Student: This site mixes acidic, basic and aromatic side chains, mostly on loops. How can a small binder satisfy those charges and cover the rings at once? The target is an FCP1 homology domain-containing protein from Desulfomicrobium baculatum.

The target sequence is: MIDRMDVIALDLEGTLISDAESQRPRPGLRKFLVACKKMAGRVVMFTAVKEDRFRAVARSLVNRRYVPPWFENMEYISWSGFKKDLRFIPRANPELAVLVDDYPDFVLSEQVHRWIKVESFQSPYSCYDTELSRVLKILEQMNE

The starting 64-residue minibinder is: QRLSPEDLALLRSLRGLIEEAEAAKRSGDRREIRRAKNELENYDAKSKQERKFVLMIYRKYFGV

Predicted starting complex, target first:
Amino acid sequence: MIDRMDVIALDLEGTLISDAESQRPRPGLRKFLVACKKMAGRVVMFTAVKEDRFRAVARSLVNRRYVPPWFENMEYISWSGFKKDLRFIPRANPELAVLVDDYPDFVLSEQVHRWIKVESFQSPYSCYDTELSRVLKILEQMNE
Amino acid sequence: QRLSPEDLALLRSLRGLIEEAEAAKRSGDRREIRRAKNELENYDAKSKQERKFVLMIYRKYFGV
Repeated sequence: MIDRMDVIALDLEGTLISDAESQRPRPGLRKFLVACKKMAGRVVMFTAVKEDRFRAVARSLVNRRYVPPWFENMEYISWSGFKKDLRFIPRANPELAVLVDDYPDFVLSEQVHRWIKVESFQSPYSCYDTELSRVLKILEQMNE
Repeated sequence: QRLSPEDLALLRSLRGLIEEAEAAKRSGDRREIRRAKNELENYDAKSKQERKFVLMIYRKYFGV
């Protein structure tokens, strides 16, 4: 019954969408989120975007059917400083959490083994981008 | 032009932080430097781009 991964912590901008302003969904976004939710007990938002702005972006994405309805109400992680330390996730073991993020400089060096690097989703925004499919395969391998 | 109005607003809002960091470094005063570092580390960024800019400021004036 023990899972190698209790929490999937997701970055927003450059990982799932272009940015909070343009809100372009990355190809395969909905399928990726559905798969993540099946794999882990908690899927959490770990973003530099403030919570109220994230909630508005998420609502827009739900209304446009790019993400599952639960995305708007997902757990949001409060953090400060320059590192997305997995210890910010309340009631979680950092060794059973995974960070999905495109920006290496936000990754705490002692937690690099819990980080899945994502190629940044940026202009030009290719409709053939398959990065979320690649990340999902890595998550599945970690969950074996 | 590729800078969004939001990016331009971010740059304008960060000018004060840059000036304070530069002044703290120039002072050589350990207390002023610690205060400036803490302000950058605790800055309530509104976006990933803004937080990246704040990290760049920190590294420019206080990086190892």

Tutor: Burying a charge costs energy unless it finds a partner, while rings suit nonpolar neighbours. All structures and binding effects here are inferred by computation, not observed. The starting binder has no reliable predicted placement on the target.

Student: What do the binder mutations E41D and R51Q do to the interaction?

Tutor: They are predicted to loosen it. They shorten an acid in helix 2 and remove a charge in helix 3, but neither design docks convincingly, so contacts offer no explanation.

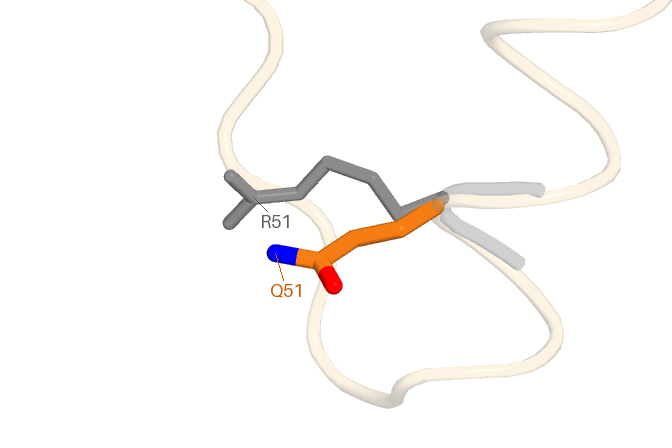
R51Q, with the old binder laid onto the new pose and no target residue near enough to draw; close-ups show old side chains in gray, new ones in orange and target residues in blue. The close-ups each come from a single predicted structure, whose polar contacts are dashed; the description keeps to bonds found in a majority of the models.

Student: How does E41R with R51V stack up against the best design so far?

Tutor: Behind it in predicted binding. One charge is reversed and another gives way to a small nonpolar branch, with the placement still uncertain.

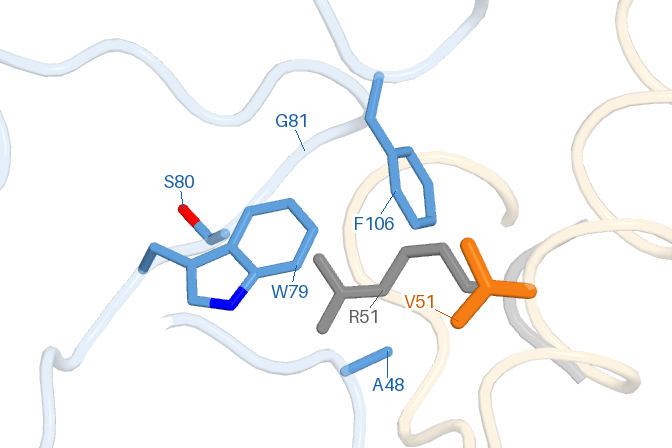
R51V with target residues A48, W79, S80, G81 and F106.

Student: What is the outlook for complex formation with E41D and K48E?

Tutor: It is predicted to be disfavoured. An acid at binder position 48, in helix 3, might be unwelcome at a site with several acids, but there is no dependable pose to check.

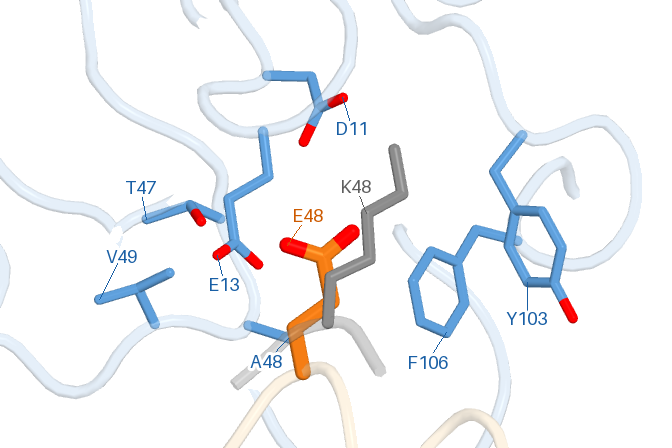
K48E with target residues including D11, E13, Y103 and F106.

Student: Are S47Y and V54M a help, a hindrance or neither?

Tutor: A predicted hindrance. They add bulk to a binder loop and helix 3 without settling the pose, so the cause is unclear. The starting design stays.

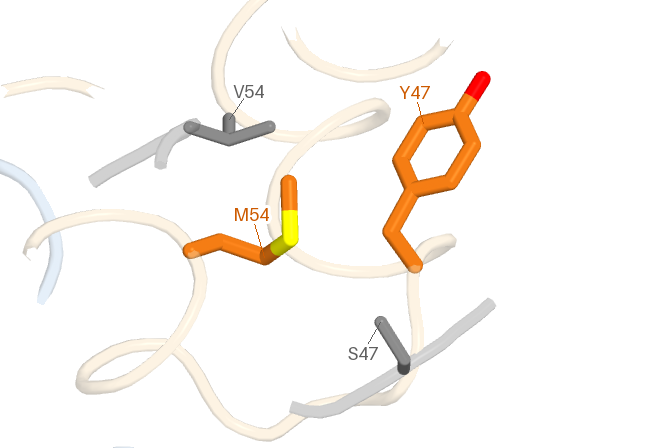
S47Y and V54M, with the old binder laid onto the new pose and no target residue near enough to draw.

Student: True or false: E6Y with K52I strengthens binding.

Tutor: True, predicted binding improves greatly, and both mutations carry forward. The binder now has a well-defined placement. Its I52, in helix 3, rests against target Y103, while its Y6, in helix 1, only grazes target E21. Isoleucine plausibly suits the aromatic ring better than a charged lysine does, though this trial cannot divide the credit.

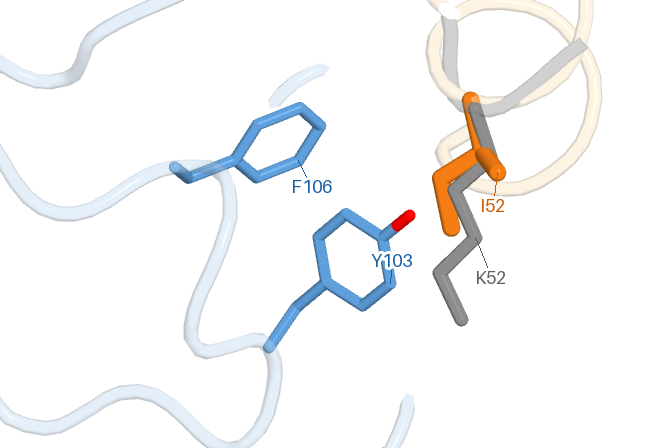
K52I with target residues Y103 and F106.

Student: What happens to the interaction with R51E and L55Y?

Tutor: It loosens sharply in the prediction. Binder R51 lies against target A48, W79 and F106 and hydrogen-bonds to the backbone of target G81, while binder L55, also in helix 3, meets target F82. The variant has no trustworthy pose. Glutamate may sit poorly among rings, or tyrosine may be too bulky.

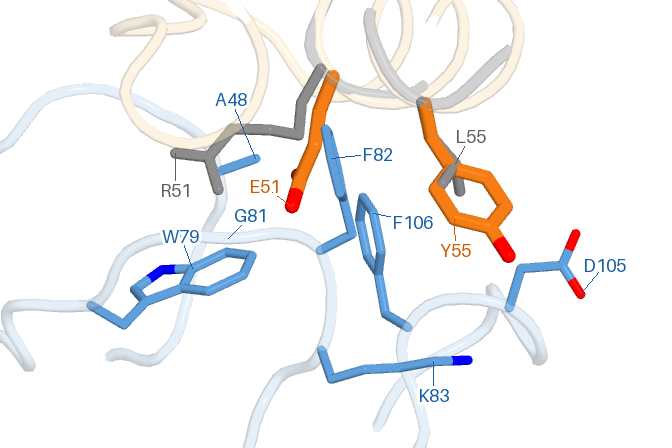
R51E and L55Y with target residues including W79, G81, F82 and F106.

Student: How does A45M with R51K compare with the best design so far?

Tutor: Far behind in modelled binding, with its placement uncertain. Binder A45, in the loop, only brushes target A48 and K50, and methionine might crowd that spot. Lysine keeps the charge at binder position 51 but changes its shape and hydrogen bonding. Either could be responsible.

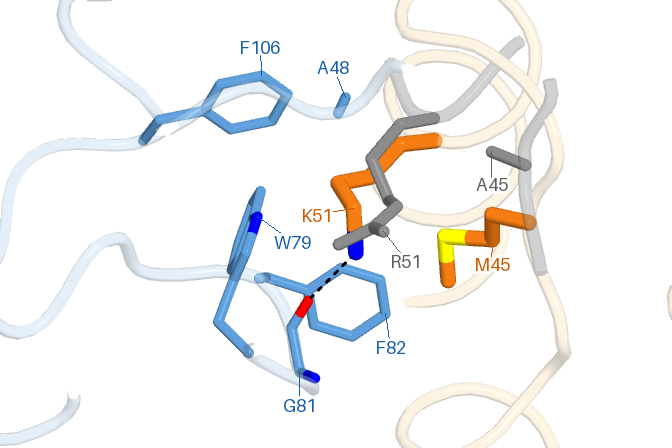
R51K and A45M with target residues A48, W79, G81, F82 and F106.

Student: What do you expect of complex formation with Y6R and R59K?

Tutor: It is predicted to be strongly disfavoured, and the pose becomes unreliable. Binder Y6 hardly meets the target, whereas binder R59, in helix 3, forms a salt bridge with target D105 despite the like charge of target K83 nearby. Arginine's broad tip may pair better there than lysine's, but that mutation is not tested alone.

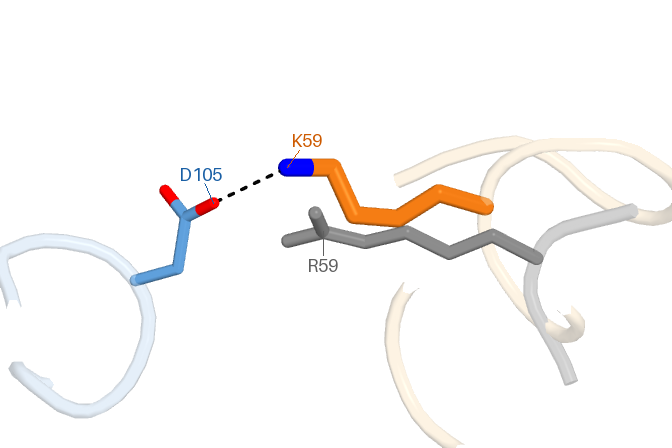
R59K with target residue D105.

Student: What is your verdict on L55I with Y58L?

Tutor: A major hindrance to predicted binding. Binder L55 and Y58 both press on target F82 from helix 3, and the variant no longer docks clearly. Both replacements are hydrophobic, which suggests that shape matters too: isoleucine branches nearer the backbone, and leucine lacks a flat ring.

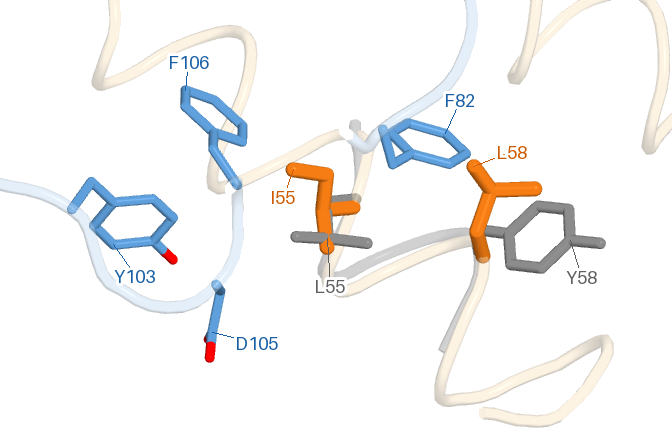
L55I and Y58L with target residues F82, Y103, D105 and F106.

Student: True or false: D44P with K48F strengthens binding.

Tutor: False; predicted binding gets much weaker, with no firm placement. Binder D44, in the loop, forms a salt bridge with target K50. Binder K48 pairs with target D11, D101 and D102, hydrogen-bonds with target E13 and lies along target Y103 and F106. Neither replacement can make a salt bridge, and proline also constrains the backbone, so there are several likely costs.

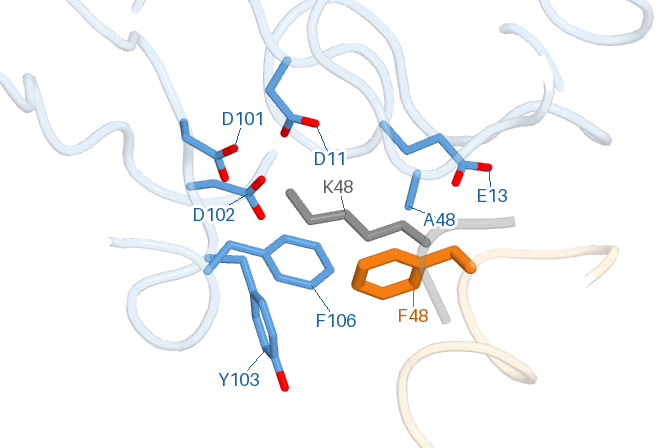
K48F with target residues including D11, E13, D101 and D102.

Student: What do R51G and R59T do to the interaction?

Tutor: They loosen it greatly in the model, leaving the pose in doubt. Glycine offers no side chain to target A48, W79 or F106 and can destabilise a helix. Threonine cannot replace the salt bridge to target D105.

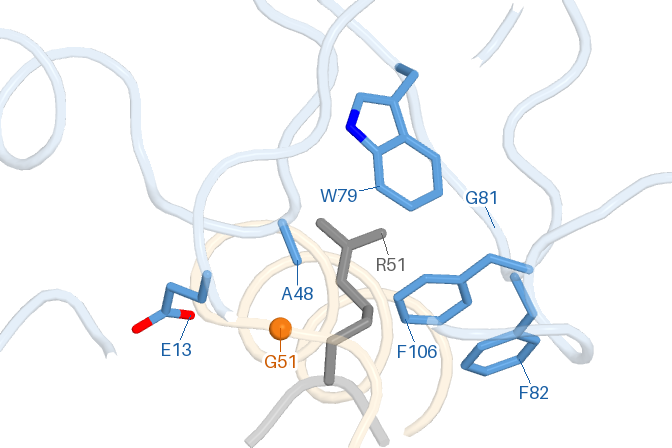
R51G with target residues including A48, W79, G81 and F106.

Student: Where does D44E with R51A stand against the best design so far?

Tutor: Far ahead in predicted binding, and both mutations are kept. The contacts do not readily explain it. Binder E44 only skims target K50, without the old salt bridge, and binder A51 only grazes target A48 and F106. Binder K48 also loses its bridges to target D11 and D101.

There is a new backbone-to-backbone hydrogen bond between binder A45 and target K50. Perhaps a small, helix-friendly alanine lets the binder settle differently, but the longer glutamate could contribute too. The earlier losses involving binder position 51 all include another mutation, so they never establish that arginine is needed.

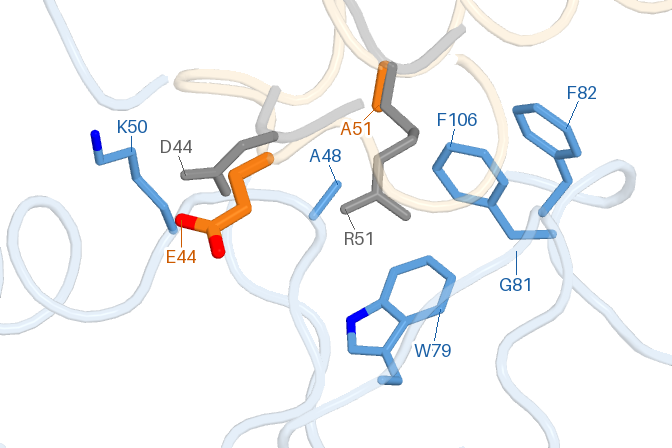
R51A and D44E with target residues including A48, K50, W79 and F106.

Student: How should R26E and R30P affect complex formation?

Tutor: They are predicted to leave it essentially unaffected and are not kept. These binder positions, in helices 1 and 2, make no lasting contact with the target before or after, which probably explains the tolerance.

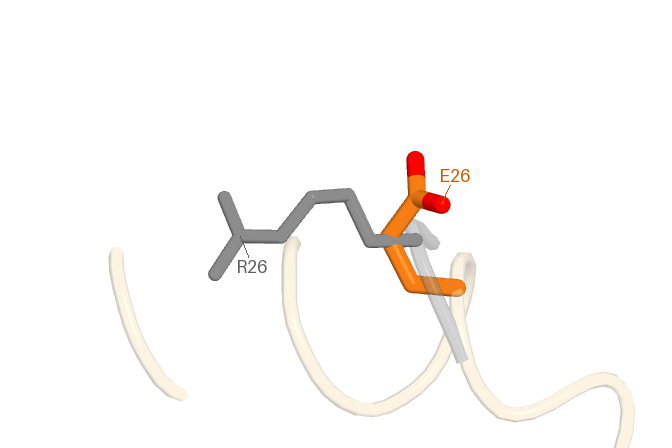
R26E, with no target residue near enough to draw.

Student: Do A45T and K46Y help, hinder or do neither?

Tutor: They help predicted binding, and both carry forward. In the binder loop, T45 keeps the backbone bond with target K50 and adds a hydrogen bond to the backbone of target A48. Binder Y46 retains its backbone hydrogen bond to target R53 and now rests against target K50 and R53. A ring plausibly suits those long, positive side chains better than another lysine does.

Elsewhere, binder E44 gains a salt bridge with target K50 and binder A51 settles against target F106, although binder K48 loses its hydrogen bond to the backbone of target E13. The gain belongs to the pair.

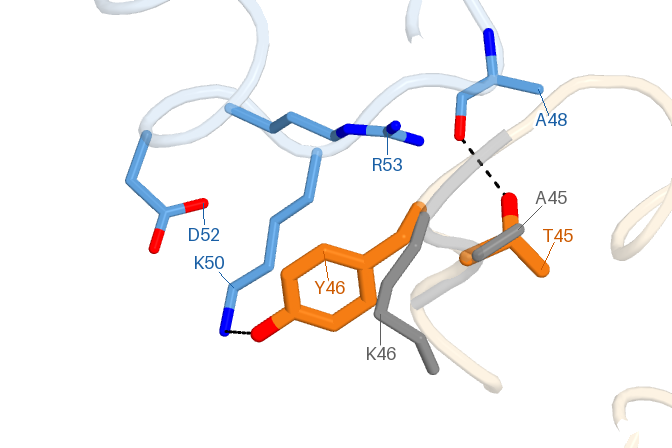
K46Y and A45T with target residues A48, K50, D52 and R53.

Student: True or false: E44Q with L55M strengthens binding.

Tutor: False; predicted binding is essentially unchanged, so neither is adopted. Binder Q44 loses the salt bridge and steady contact with target K50, while binder M55 meets target F82 as leucine does. The bridge may be dispensable here, or the methionine may offset its loss.

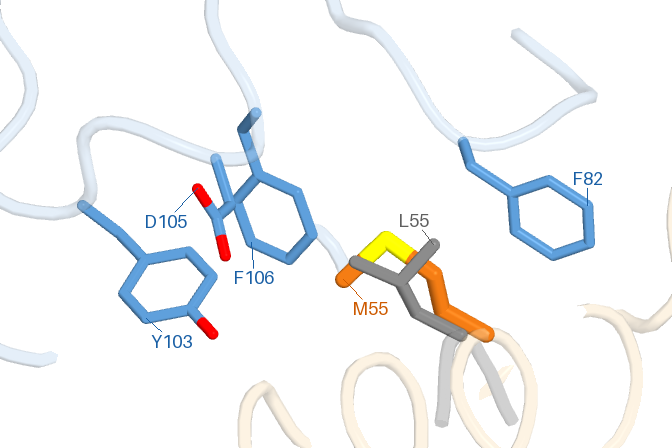
L55M with target residues F82, Y103, D105 and F106.

Student: What do Y6K and T45S do to the interaction?

Tutor: Nothing notable; it holds in the prediction, and neither is kept. Binder K6 forms a salt bridge with target E21, where Y6 by now has no steady contact. Binder S45 keeps the backbone bond with target K50 but loses the bond to target A48. Packing also lapses between binder E41 and target G81, and between binder A51 and target F106. Gains and losses may cancel.

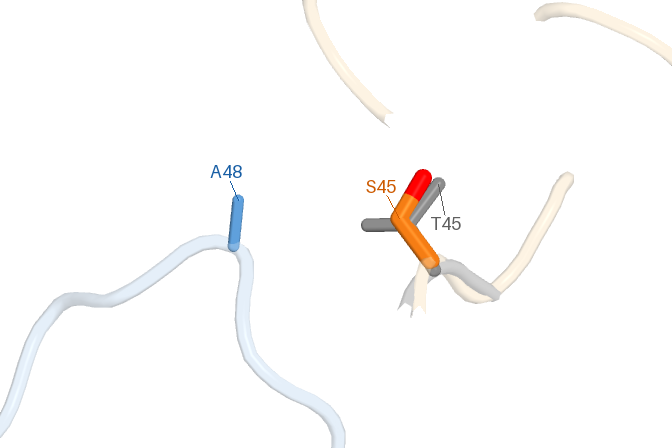
T45S with target residue A48.

Student: Which design comes out best overall?

Tutor: The one carrying E6Y, D44E, A45T, K46Y, R51A and K52I. It has a confidently modelled interface and is predicted to bind far better than the start.

Its sequence is: QRLSPYDLALLRSLRGLIEEAEAAKRSGDRREIRRAKNELENYETYSKQEAIFVLMIYRKYFGV

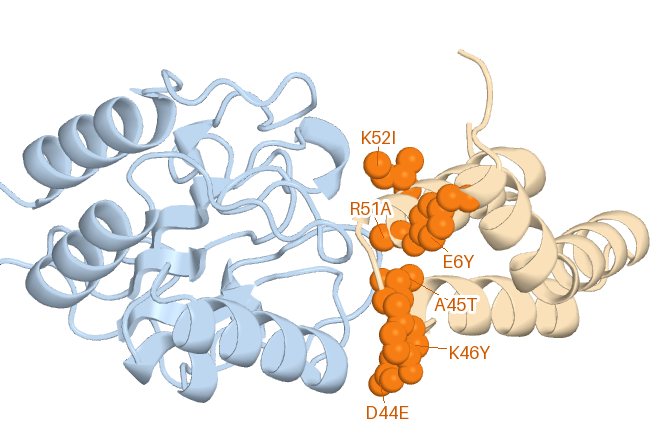
The final complex, with the target in pale blue, the binder in pale orange and side chains that differ from the start as orange spheres.

Student: So what does this target want from a binder?

Tutor: The predictions favour a helix with well-shaped nonpolar side chains facing the target's rings: binder A51 against F106, I52 against Y103, and V54, L55 and Y58 around F82. Methionine also appears tolerated at binder position 55. Positive side chains flank this patch, with binder K48 pairing with target D102 and binder R59 with target D105.

Just before that helix, they favour backbone hydrogen bonds, from binder E41 to target G81 and binder T45 to target K50, along with a ring at binder position 46 against target K50 and R53. The salt bridge from binder E44 looks less essential, and binder positions 26 and 30 appear permissive.

They argue against removing the positive charge at binder position 48, replacing R59, or reshaping positions 55 and 58 together with isoleucine and leucine. Because every mutation comes with a partner, these preferences remain inferences about the individual positions.